The binder, a nanobody, covers a patch of the Erysipelotrichales transcriptional regulator YdeE where helices and strands present aromatic and aliphatic side chains among polar ones. All structures and changes in binding described here are computed, not measured.

Target sequence: MQETIIKGKKIRTNNNDIDAIMELWKTIFPLQLKGDMYAVYYNYASNHLGDYDLLIGTTTANLKESIQLKETKYIVVPVENNDIQNINKAWQAIWNDSQLEAKRTYQTDYEKYSEDGSITIHISVQ

Starting nanobody: EVQLAESGGGLVEPGGSLRLSCAASGRLDFVSAVGWGRQAPGKQRELVATINFLGHINYVDSVKGRFTISRDNAKNTVYLQMNSLKPEDTAVYYCNAEFWISKGGSKHSWGQGTQVTVSS

Numbering runs sequentially along each chain, without an antibody scheme. Every swap is made in the binder, on the current lead, meaning the best design so far.

Q: Ala33 in CDR1 rests against target Ile84. Does A33I strengthen the binder's hold?

A: No, predicted binding gets weaker. No reliable bound structure emerges, so crowding by the larger side chain is only a guess.

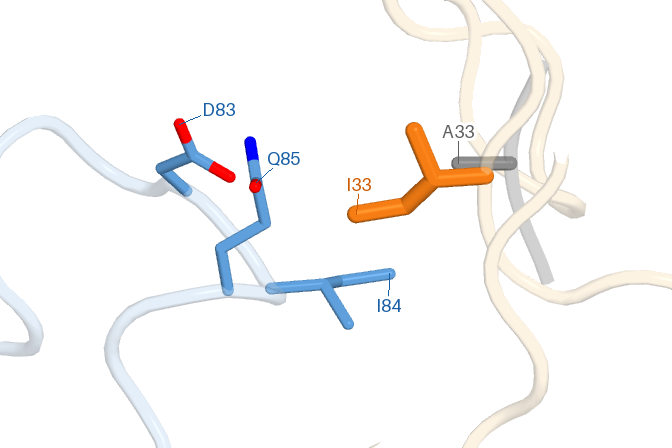
A33I, with the old side chain gray, the new one orange, and target Asp83, Ile84 and Gln85 blue. In every panel, a dashed line is a polar contact in that particular model; the description keeps to bonds found in a majority of the models.

Q: Gly104 in CDR3 grazes target Ile18 and Asn88. Does G104S weaken the interaction?

A: No, the modelled interaction tightens, and this becomes the current lead. Serine adds only a light touch on target Asn15, but may steady the loop, being less flexible than glycine.

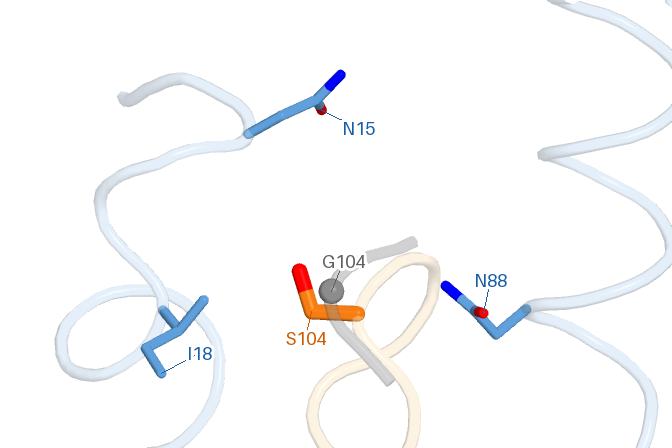
G104S beside target Asn15, Ile18 and Asn88.

Q: Binder Ser32 touches target Phe29, His56 meets target Gly117, and Ser102 hydrogen-bonds to target Trp25. Binder Lys103 lies against target Tyr41, Trp91 and Trp95. After S32N+H56Y+S102T+K103R, how well does this design bind?

A: Far less well, by prediction. No dependable complex is found, so although every side chain grows, none can be singled out.

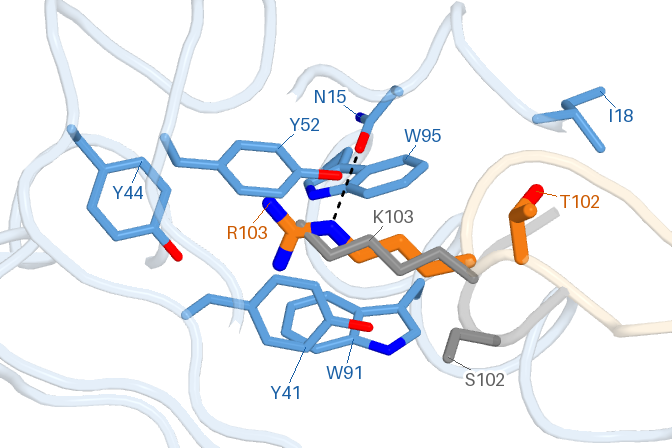
K103R and S102T near target Asn15, Tyr41, Trp91 and Trp95.

Q: Binder Phe30 contacts target Lys26 and Pro30, and binder Ile101 contacts target Ile18, Ile21 and Met22. In CDR3, Gly105 and Ser106 skim target Asn88 and Gln85, respectively. Should F30L+I101A+G105F+S106V go into affinity maturation?

A: No; it is predicted to undermine binding. Phe105 gains packing on target Ile18 and Val106 on target Gln85, but Leu30 loses target Lys26 and Ala101 loses target Met22. The losses may outweigh the gains.

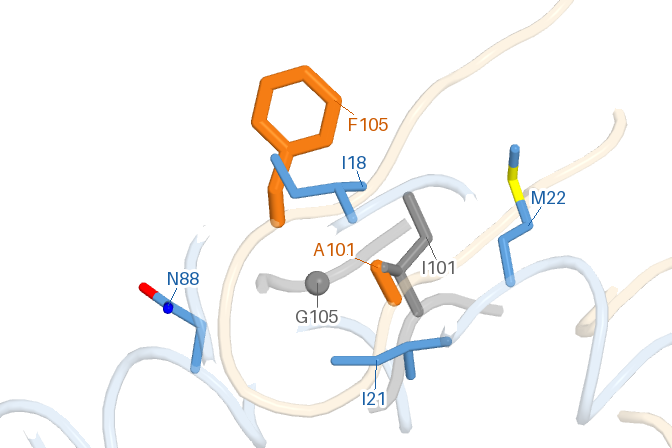
I101A and G105F with target Ile18, Ile21, Met22 and Asn88.

Q: Binder Asp29 and Phe30 touch target Pro30, His56 meets target Gly117, and Lys103 hydrogen-bonds to target Asn15 beside the aromatic cluster. Would D29E+F30D+H56V+K103P outcompete the current lead?

A: Yes, it is expected to, and all four swaps carry forward. Glu29 and Asp30 make little or no contact, while Val56 stays on target Gly117. Pro103 loses the bond to target Asn15 but keeps target Tyr41, Trp91 and Trp95 and a backbone hydrogen bond to target Asn88. Binder Asn52 gains a hydrogen bond to the backbone of target Asn82. Proline's rigid ring may suit aromatic neighbours, though its contribution is not isolated.

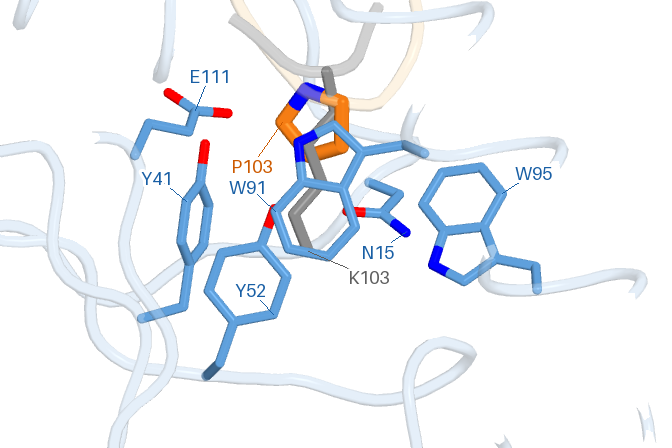
K103P among target Asn15, Tyr41, Trp91 and Trp95.

Q: Binder Pro103 now nestles against target Tyr41, Trp91 and Trp95. Does P103V strengthen the hold?

A: No, computed binding gets much weaker. Valine keeps those partners, but binder Asn58 loses its hydrogen bond to the backbone of target Asn81. Proline may supply a loop shape that hydrophobicity cannot replace.

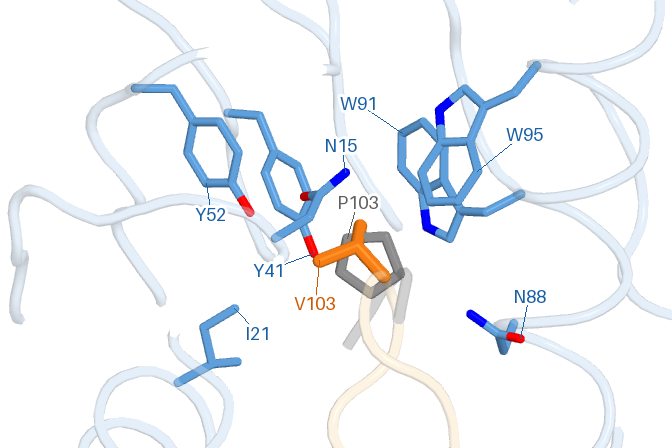
P103V with target Tyr41, Asn88, Trp91 and Trp95.

Q: Asp30 in CDR1 brushes target Phe29 and Pro30. Does D30E weaken the interaction?

A: Yes, it weakens the predicted interaction. The longer acid only just reaches target Lys26, and binder Ser102 loses target Ile21. These small changes do not clearly explain the result.

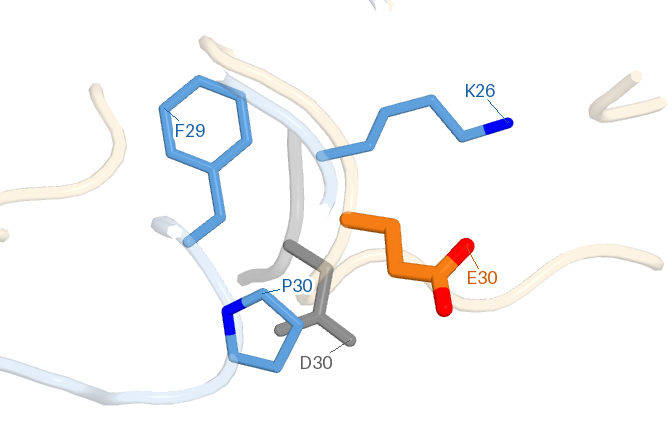
D30E beside target Lys26, Phe29 and Pro30.

Q: Binder Asp30 and Ser32 graze target Phe29, Pro103 occupies the aromatic cluster, and Lys107 forms a salt bridge with target Asp19. After D30E+S32F+P103Y+K107R, how well does this design bind?

A: Much less well, the modelling suggests. Arg107 keeps the bridge and Glu30 adds one to target Lys26, but the binder shifts and its Asn52 loses target Asn82 and Ile84. The new rings may be too bulky for the earlier fit.

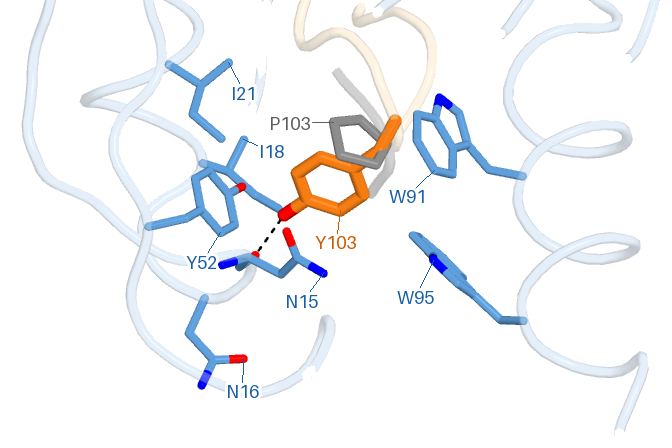
P103Y near target Asn15, Ile21, Trp91 and Trp95.

Q: Binder Val31, Ala33 and Val56 sit by target Phe29, Ile84 and Gly117, respectively. Binder Ile101 now lies against target Trp25, Ile84, Ile87 and Tyr113. Should V31Y+A33V+V56I+I101T go into affinity maturation?

A: No; it seems to undermine predicted binding severely. Thr101 moves toward target Ile21 and Met22, and binder Leu54 loses target Gly117 and Ile119. Added bulk or the polar threonine could be unsettling the fit.

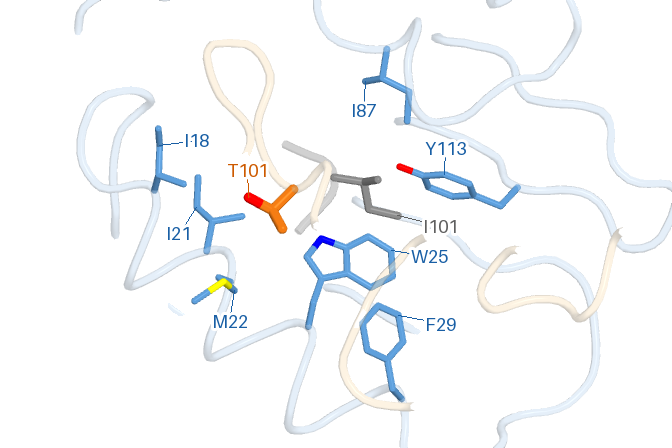
I101T with target Ile21, Met22, Trp25, Ile87 and Tyr113.

Q: Val56 in CDR2 leans on target Gly117. Would V56Q outcompete the current lead?

A: No, it is expected to lose badly. Glutamine keeps that contact, but binder Asn52 loses its hydrogen bond and binder Leu54 leaves target Gly117 and Ile119. A compact, nonpolar side chain may help seat CDR2.

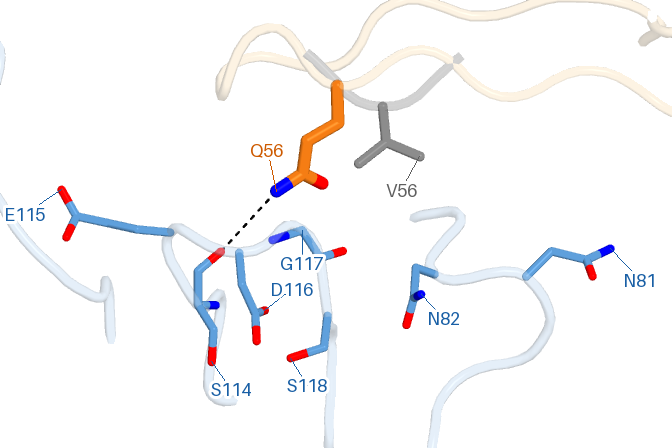
V56Q beside target Asn81, Asn82 and Gly117.

Q: Binder Val31 skims target Phe29, while binder Phe53 presses against target Phe29 and Tyr113. Does V31T+F53L strengthen the hold?

A: No, predicted binding gets far weaker, with no trustworthy bound arrangement. Lost aromatic packing is a plausible cause, but the swaps are not separated.

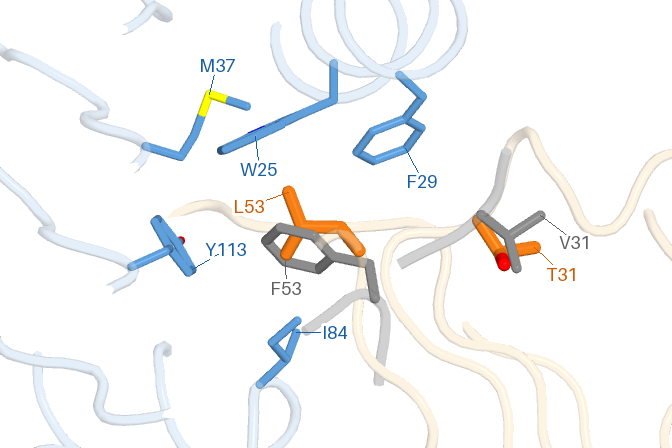
F53L and V31T near target Trp25, Phe29 and Tyr113.

Q: Thr50 in CDR2 lightly touches target Asp83 and Gln85. Does T50Y weaken the interaction?

A: Yes, it greatly weakens the modelled interaction. Tyrosine merely grazes target Gln85, while binder Asn52 and Leu54 lose contacts. The large ring may push CDR2 out of place.

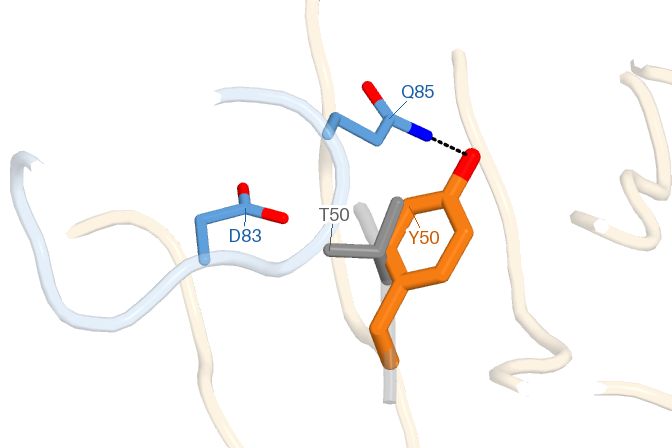
T50Y beside target Asp83 and Gln85.

Q: Binder Ser32 brushes target Phe29 and Ile84, and binder Ile101 contacts target Trp25, Ile84, Ile87 and Tyr113. After S32L+I101V, how well does this design bind?

A: Far less well, as computed. Leu32 settles against target Trp25, Phe29 and Ile84, but binder Val101 gives up target Trp25 and Tyr113, and binder Asn52 loses its hydrogen bond. Leucine's added packing may come at CDR2's expense.

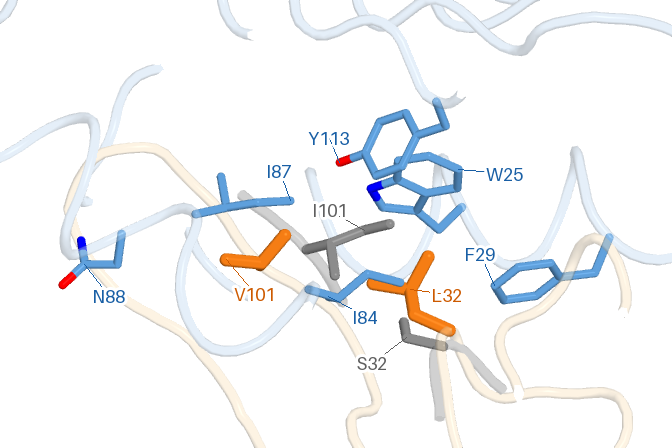
I101V and S32L with target Trp25, Phe29, Ile84 and Ile87.

Q: Trp100 in CDR3 covers target Ile18, Ile21 and Met22. Should W100S go into affinity maturation?

A: Yes; it is predicted to boost binding, and becomes the current lead. Serine retains only target Met22, but binder Asp30 and Ser32 gain packing and binder Glu98 hydrogen-bonds to target Gln85. Removing bulk may let other residues settle closer.

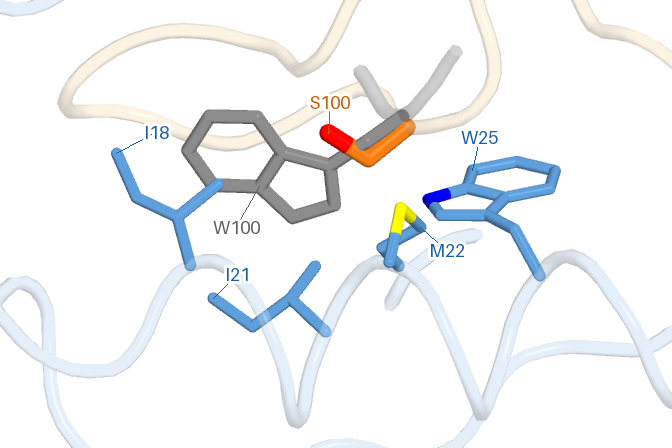
W100S beside target Ile18, Ile21, Met22 and Trp25.

Q: Binder Glu98 touches target Ile84 and bonds to target Gln85, while binder Ile101 remains against target Trp25, Ile84, Ile87 and Tyr113. Would E98I+I101V outcompete the current lead?

A: Yes, the prediction is that it would, and both swaps are kept. Ile98 rests on target Gln85, and Val101 moves to target Ile18 and Met22. Valine may be using room vacated by the binder's tryptophan, though neither swap can take sole credit.

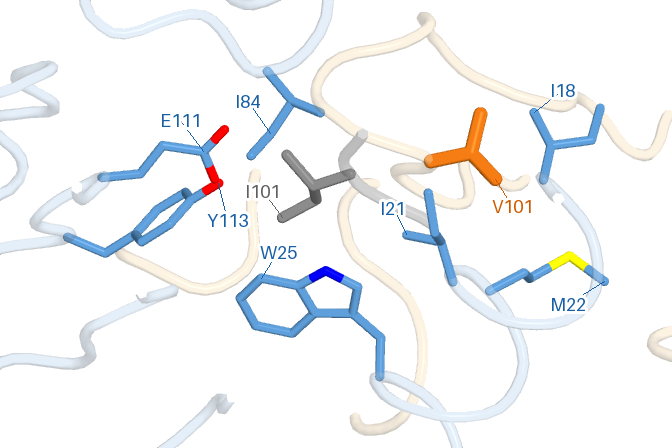
I101V with target Ile18, Met22, Trp25 and Ile84.

Q: Phe53 in CDR2 contacts target Phe29, Ile84 and Tyr113. Does F53I strengthen the hold?

A: No, modelled binding gets much weaker. Isoleucine keeps only target Phe29, suggesting that a broad, flat ring is needed to span this patch.

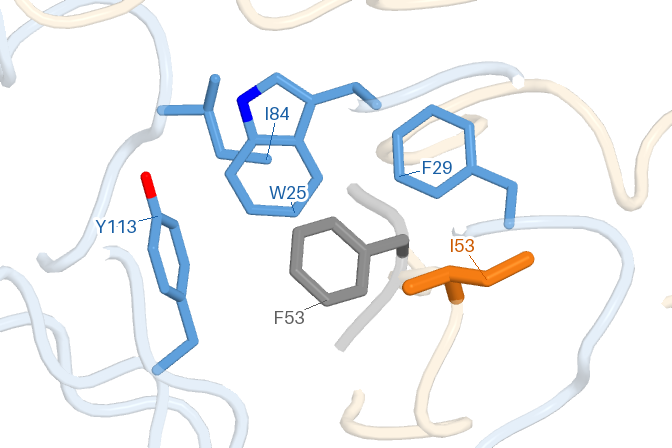
F53I among target Trp25, Phe29, Ile84 and Tyr113.

Q: Ile98 in CDR3 lies against target Gln85. Does I98H weaken the interaction?

A: Yes, it sharply weakens the predicted interaction. Histidine only brushes target Ile84 and Gln85, and binder Asp30 and Ser32 lose packing. The polar ring probably fits less snugly than isoleucine.

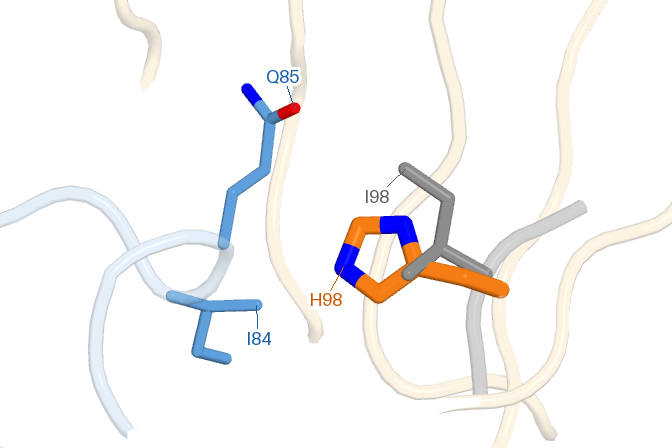
I98H beside target Ile84 and Gln85.

The best design overall carries D29E+F30D+H56V+E98I+W100S+I101V+K103P+G104S. It is predicted to bind far better than the starting nanobody, with a confidently modelled interface.

Final sequence: EVQLAESGGGLVEPGGSLRLSCAASGRLEDVSAVGWGRQAPGKQRELVATINFLGVINYVDSVKGRFTISRDNAKNTVYLQMNSLKPEDTAVYYCNAIFSVSPSGSKHSWGQGTQVTVSS

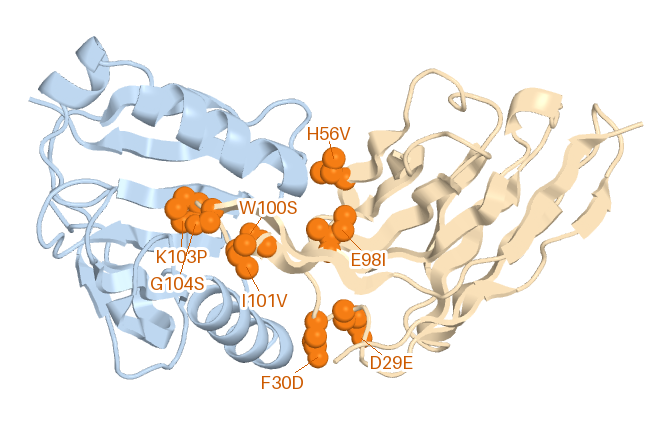
The final complex, with the target pale blue, the binder pale orange and side chains that differ from the start as orange spheres.

In CDR2, the predictions favor an aromatic Phe53 spanning target Phe29, Ile84 and Tyr113. They also favor the binder's nonpolar Leu54 and compact Val56 by target Gly117, with binder Asn52 and Asn58 hydrogen-bonding to the target backbone.

In CDR3, they favor rigid Pro103 against target Tyr41, Trp91 and Trp95, flanked by hydrogen-bonding serines at binder positions 102 and 104. The preferred loop also has a small residue at 100, aliphatic side chains at 98 and 101, and a positive charge at 107 facing target Asp19.

They disfavor tyrosine at binder position 50, glutamine at 56, histidine at 98, glutamate at 30 and replacement of Phe53 or Pro103. Extra bulk at 33, and possibly 32, also fares poorly. A swap that adds local contacts can still lower predicted binding, often alongside lost CDR2 contacts, so each is best judged across the whole interface.